Q: The target is a putative reverse transcriptase-like protein from a viral metagenome: MEVWIDGSTTVVCVVIDGFKPVVQAADGTRRVTNNEGEYYALIHALKELVSLGMCDQAIDIMSDSELMVRQINGQYQIRNERLRALHQEATRLLGLFRRVELKHIPRERNEAGVILERGYK

The starting nanobody, numbered sequentially along its chain, is: QVQLVESGGGLVRTGGSLRLSCAASGSTFSKYAFKWYRQAPGLQREWIATINIYGLVNYASSVEGRFTGSRENEETVYLYLNNLEPEDTAVYYCEVITLREYRKYWGQGTQVTVSS

A: All structures and binding effects here are computer predictions, not measurements.

Q: The first mutant has T98R and E101D in the nanobody's CDR3. What do they do?

A: The starting design has no reliable pose, so the old residues' contacts are unknown. The pair is predicted to strengthen binding, and this mutant becomes the reference. The backbone of Asp101 hydrogen-bonds to target Arg92, while Arg98 makes no lasting contact. The substitutions may settle the loop, though neither can be credited alone.

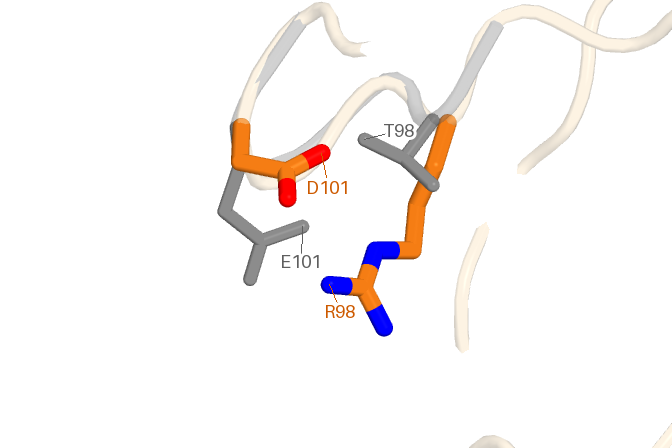
E101D and T98R, with no target residue near enough to draw; close-ups show old side chains in gray, new ones in orange and target residues in blue. Only one of the repeated predictions is pictured each time, with dashes for its possible hydrogen bonds; a bond that most other predictions lack is treated as absent in the text.

Q: What about N58S in CDR2 with L99W and D101P in CDR3? Asn58 grazes target Gly53, Met54 and Gln57, Leu99 rests on Ser51, and Asp101 has its backbone bond to Arg92.

A: Predicted binding weakens sharply, so the reference stays. No reliable pose remains. Proline may distort the backbone that meets Arg92, and tryptophan may be too bulky beside Ser51.

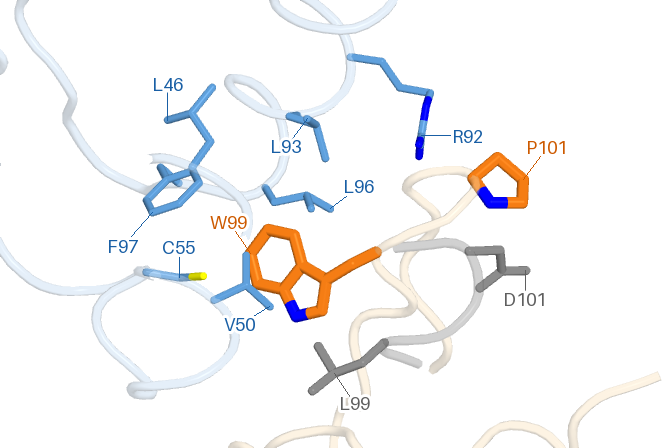
L99W and D101P overlaid on the reference pose, with target Val50, Arg92, Leu93 and Leu96.

Q: Next come I53P and Y102K. Ile53 in CDR2 lies against target Ser51. Tyr102 in CDR3 packs against target Lys47, Val50, Leu93 and Leu96, and its backbone hydrogen-bonds to Arg92.

A: These are predicted to weaken binding greatly and are dropped. The model cannot place the nanobody with confidence. Lysine would swap a broad ring for a positive charge near target Lys47 and Arg92, and proline could strain CDR2.

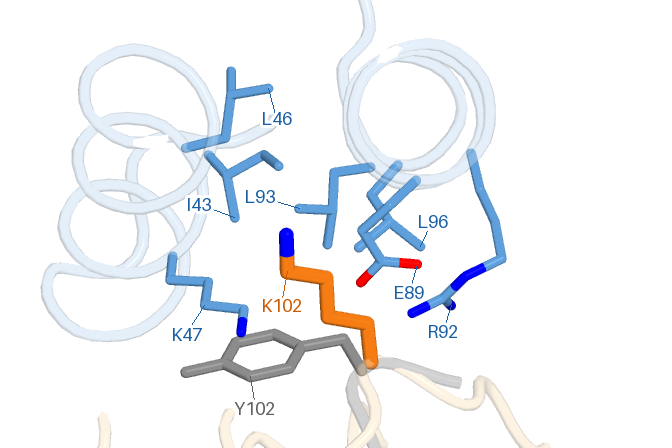
Y102K overlaid on the reference pose, with target Lys47, Arg92, Leu93 and Leu96.

Q: How do Y102F, R103S and K104R fare in CDR3? Tyr102 has those same contacts, Arg103 brushes target Arg92, and Lys104 lies on target Leu96.

A: Binding is predicted to weaken, and the reference stands. The pose becomes uncertain. Phenylalanine keeps the ring, so the missing hydroxyl or either neighboring substitution could be responsible; the contacts do not say which.

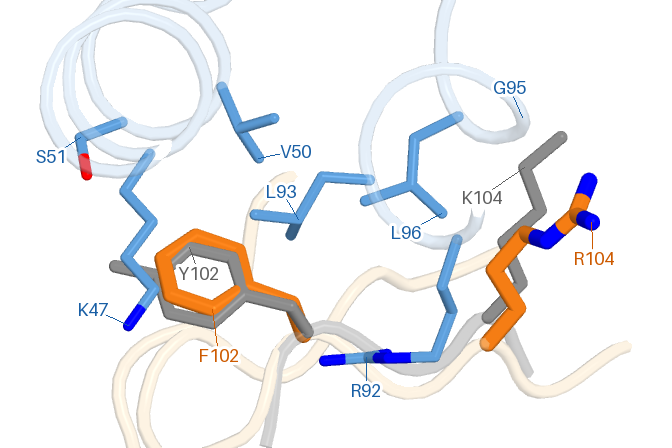
Y102F and K104R with target Lys47, Val50, Arg92, Leu93 and Leu96.

Q: And I53V with R103H, where Ile53 packs against target Ser51 and Arg103 just reaches target Arg92?

A: Predicted binding is essentially unchanged, and neither is kept. Val53 only skims Ser51, and His103 only skims Arg92. A slightly shorter hydrophobic side chain seems tolerable at 53.

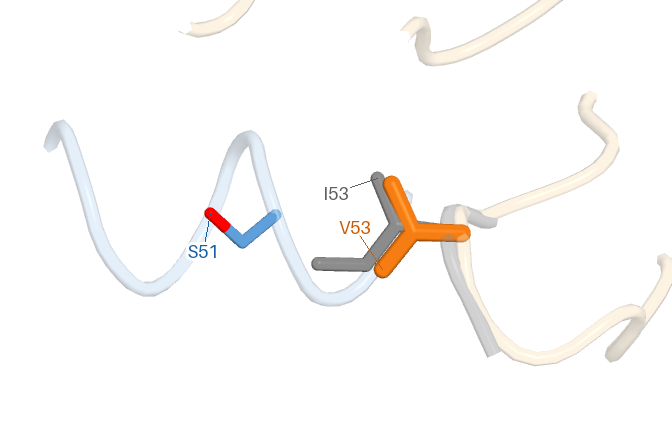
I53V beside target Ser51.

Q: Consider N52Q and N58F in CDR2, plus Y102R. Asn52 packs against target Leu52 and hydrogen-bonds to its backbone, Asn58 lightly touches the target's Gly53 loop, and Tyr102 lies on the Val50 and Leu93 patch.

A: The prediction is much weaker binding, so all three are discarded. There is no dependable pose. Glutamine's extra carbon could misalign the hydrogen bond, and arginine probably suits the largely hydrophobic patch poorly.

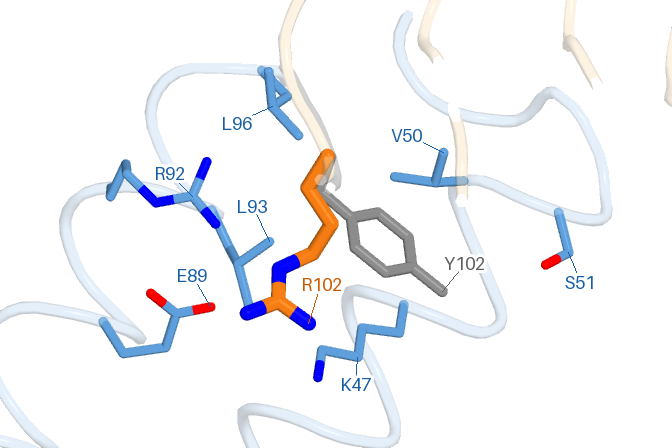
Y102R overlaid on the reference pose, with target Lys47, Val50, Arg92 and Leu93.

Q: What of T50N and N52H in CDR2? Thr50 sits against target Gly53 and hydrogen-bonds to Asp56, while Asn52 bonds to the backbone of target Leu52.

A: The pair is predicted to weaken binding severely, leaving the reference in place. The pose is lost. Both replacements can form hydrogen bonds, which suggests that this target loop needs a particular shape as well as polarity.

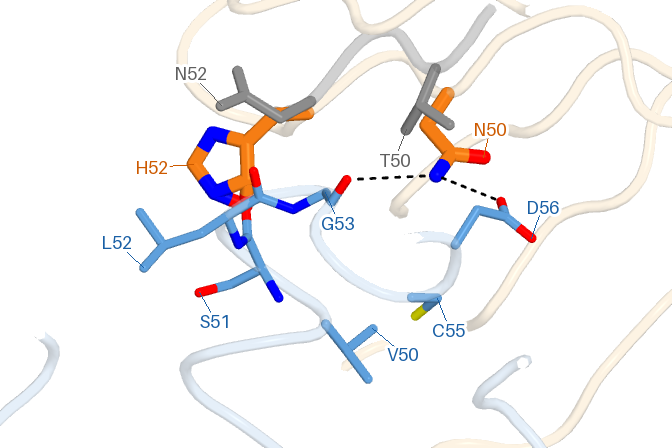
N52H and T50N with target Leu52, Gly53 and Asp56.

Q: Now take A33V and R103E. Ala33 in CDR1 hardly reaches target Val50, and Arg103 grazes target Arg92.

A: Together they are predicted to strengthen binding greatly, giving a new reference. Val33 packs against target Ser51, while Glu103 still touches Arg92 only lightly. Valine plausibly fills a gap, and glutamate turns charge repulsion into attraction, but their shares cannot be separated.

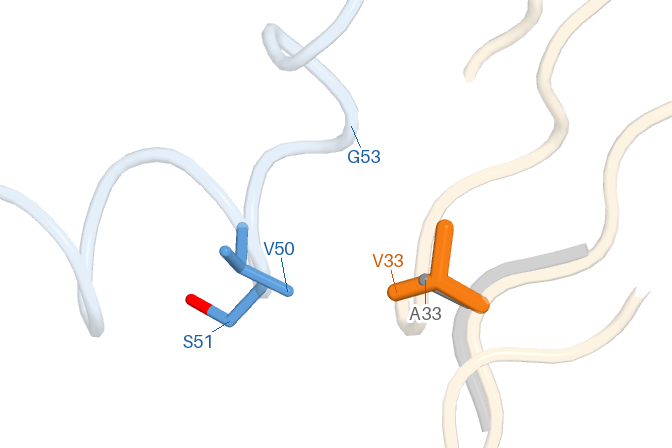
A33V with target Val50, Ser51 and Gly53.

Q: What happens with N52Y, D101M and Y102I? Asn52 bonds to target Leu52, Asp101 and Tyr102 bond to target Arg92 through their backbones, and Tyr102 also covers the hydrophobic patch.

A: Predicted binding falls steeply, and the mutant is set aside. It has no trustworthy pose. Tyrosine may crowd target Leu52, methionine removes a negative charge near Arg92, and isoleucine may not cover what the ring does.

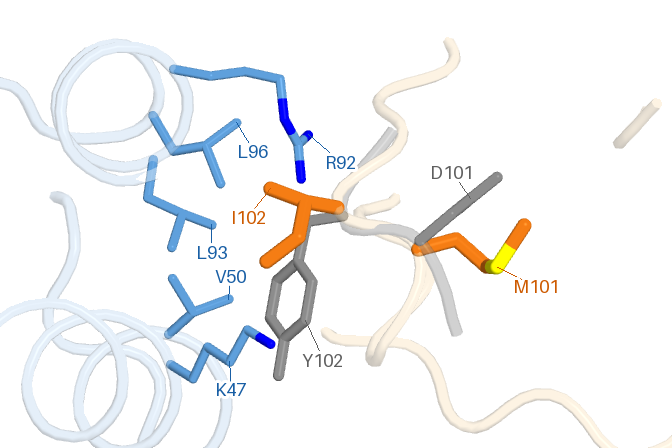
Y102I and D101M overlaid on the reference pose, with target Val50, Arg92, Leu93 and Leu96.

Q: How about Y32F in CDR1 with R100D and K104R in CDR3? Tyr32 and Arg100 have no consistent target contact, and Lys104 rests on target Leu96.

A: This set is predicted to strengthen binding and becomes the reference. Arg104 still rests on Leu96, Phe32 and Asp100 make no regular contact, and Tyr102 loses its contact with Leu96. These changes do not explain the gain, although less positive charge on CDR3 may help near target Arg92.

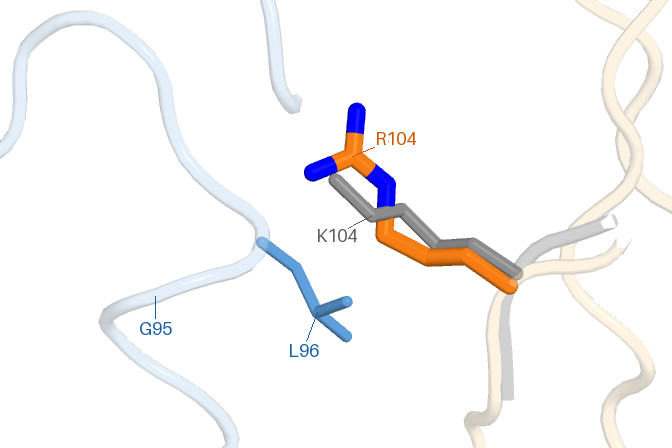
K104R with target Gly95 and Leu96.

Q: Then there are N52L and Y102E. Asn52 keeps its bond to target Leu52, and Tyr102 now packs against target Lys47, Val50 and Leu93, with its backbone bonded to Arg92.

A: Much weaker binding is predicted, so the reference holds. No pose is convincing. Leucine is close to asparagine in size but its side chain cannot hydrogen-bond, and glutamate would put a charge against hydrophobic residues.

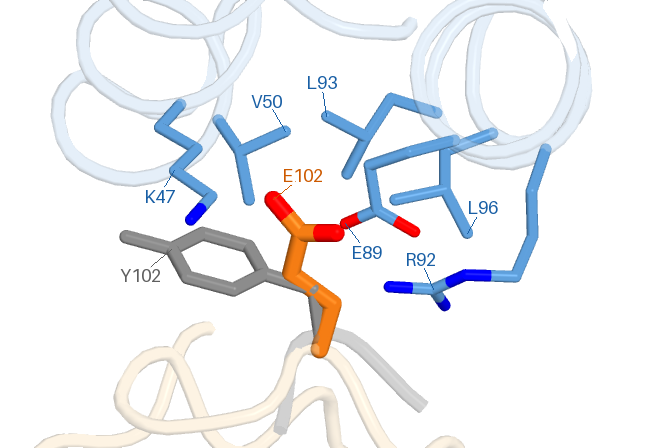
Y102E overlaid on the reference pose, with target Lys47, Val50, Arg92 and Leu93.

Q: What follows from N52W, I97E and E103D? Asn52 bonds to target Leu52, Ile97 in CDR3 packs against target Val50, and Glu103 forms a salt bridge with target Arg92 in this reference.

A: They are predicted to weaken binding drastically and are not retained. The nanobody has no settled placement. Tryptophan may not fit, glutamate is a poor partner for valine, and the shorter aspartate might fall short of Arg92.

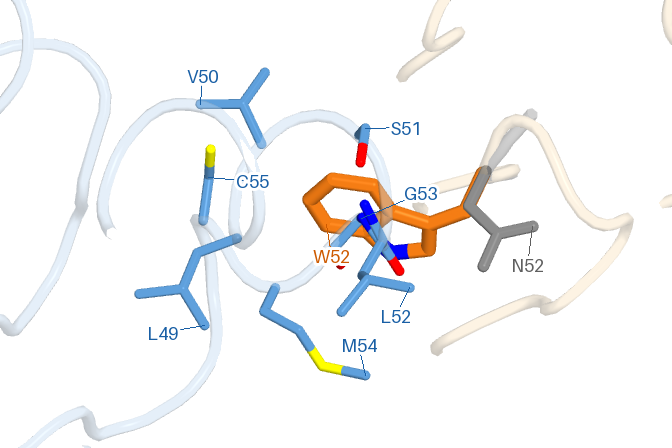
N52W overlaid on the reference pose, with target Ser51, Leu52 and Gly53.

Q: And T28P and F29G in CDR1, with R104Q? Thr28 and Phe29 make no stable target contact, while Arg104 lies on target Leu96.

A: Binding is predicted to stay about level, and the reference is kept. Pro28 and Gly29 likewise make no stable contact, and Gln104 still lies on Leu96. That packing apparently needs no positive charge.

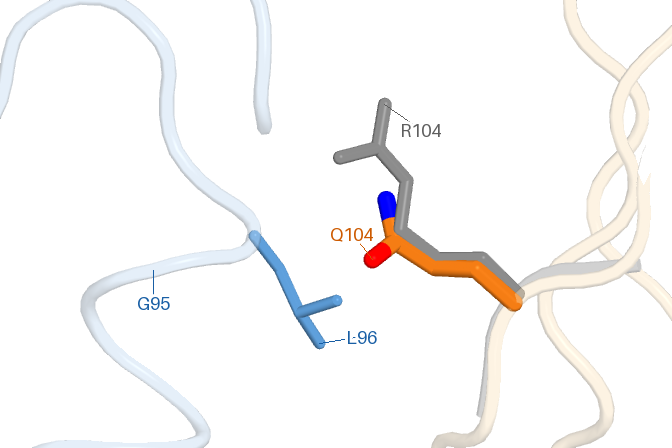
R104Q with target Gly95 and Leu96.

Q: What do I53H and Y102D do, given Ile53 on target Ser51 and Tyr102 on target Lys47, Val50 and Leu93?

A: A large loss of binding is predicted, and both are dropped. The pose cannot be trusted. Aspartate is probably too small and polar for the patch, despite the nearby positive charges, and histidine at 53 may add to the loss.

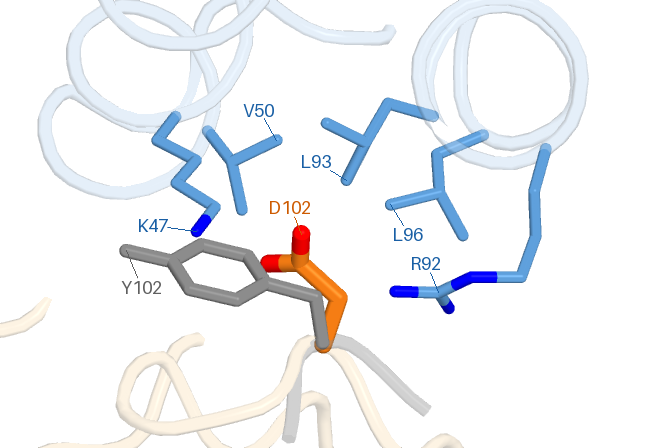
Y102D overlaid on the reference pose, with target Lys47, Val50, Arg92 and Leu93.

Q: What about F29G with N58R? Phe29 has no regular target contact, and Asn58 now hydrogen-bonds to the backbone of target Gly53.

A: Predicted binding hardly moves, so the reference remains. Gly29 makes no lasting contact, and Arg58 trades the hydrogen bond for packing against target Met54 and Gln57, perhaps an even exchange.

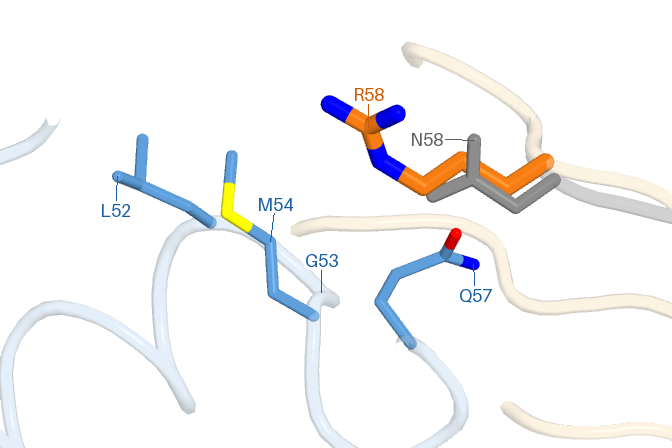
N58R with target Leu52, Gly53, Met54 and Gln57.

Q: How do Y54P and E103R compare? Tyr54 in CDR2 brushes target Leu52, and Glu103 has its salt bridge to target Arg92.

A: The mutant is predicted to weaken binding and is not adopted. Arg103 packs against Arg92, bringing two positive charges together. Pro54 has no steady contact, and Ile53 comes off target Ser51. Both charge repulsion and a reshaped CDR2 could contribute.

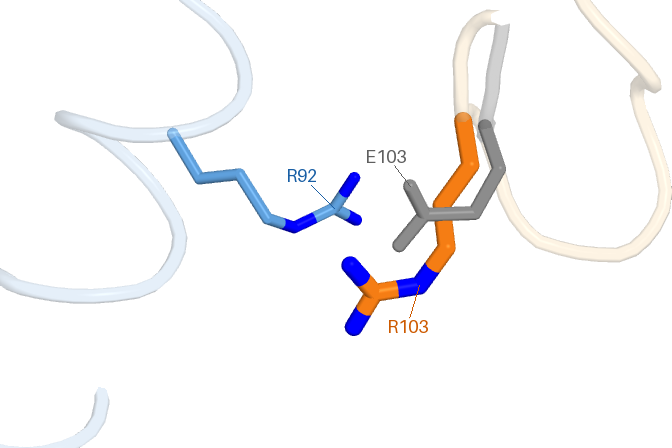
E103R beside target Arg92.

Q: And I53L with L99H, where both old residues pack against target Ser51?

A: Weaker binding is predicted, and the reference is unchanged. Leu53 packs against Ser51 and adds a backbone-to-backbone hydrogen bond, and His99 also hydrogen-bonds to it. Tyr102 regains target Leu96, but Val33 shifts from Ser51 to target Val50, and Thr50 loses its bond to target Asp56. The new bonds may come at the expense of the wider fit.

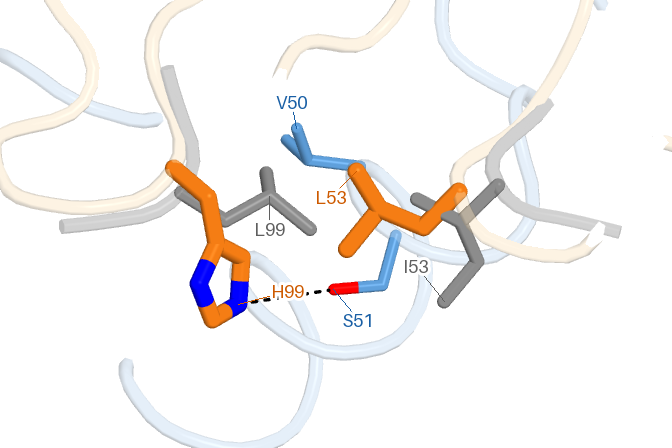
I53L and L99H with target Val50 and Ser51.

Q: Which design is best overall?

A: The standing reference, with Y32F, A33V, T98R, R100D, E101D, R103E and K104R. It has a confident pose and is predicted to bind far more strongly than the start: QVQLVESGGGLVRTGGSLRLSCAASGSTFSKFVFKWYRQAPGLQREWIATINIYGLVNYASSVEGRFTGSRENEETVYLYLNNLEPEDTAVYYCEVIRLDDYERYWGQGTQVTVSS

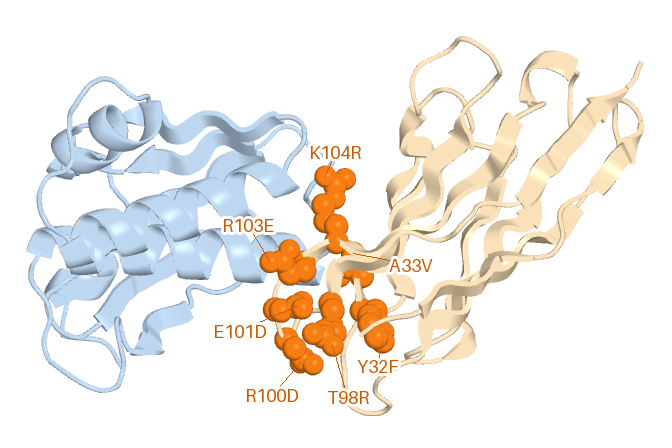
The final complex, with the target in pale blue, the nanobody in pale orange and side chains that differ from the start as orange spheres.

Q: What does this target want from a binder?

A: On the target's helices, the predictions favor hydrophobic packing: binder Val33, Ile53 and Leu99 around Ser51, Ile97 on Val50, and Tyr102 across Lys47, Val50 and Leu93. Target Arg92 takes backbone hydrogen bonds from binder residues 101 and 102 and a salt bridge from Glu103, so acidic side chains at 101 and 103 look suitable. A long side chain at binder position 104 covers target Leu96.

From target Leu52 into the following loop, they favor well-placed polar groups. Binder Asn52 and Asn58 bond to the target backbone, while Lys35, framework Trp47 and Thr50 engage target Asp56. Binder positions 28, 29 and 58 appear to have some latitude.

The predictions argue against positive charge at 103, proline in the contacting parts of the loops, and above all replacing Asn52 or Tyr102. Every mutant altering either one loses its pose, although each carries other substitutions too.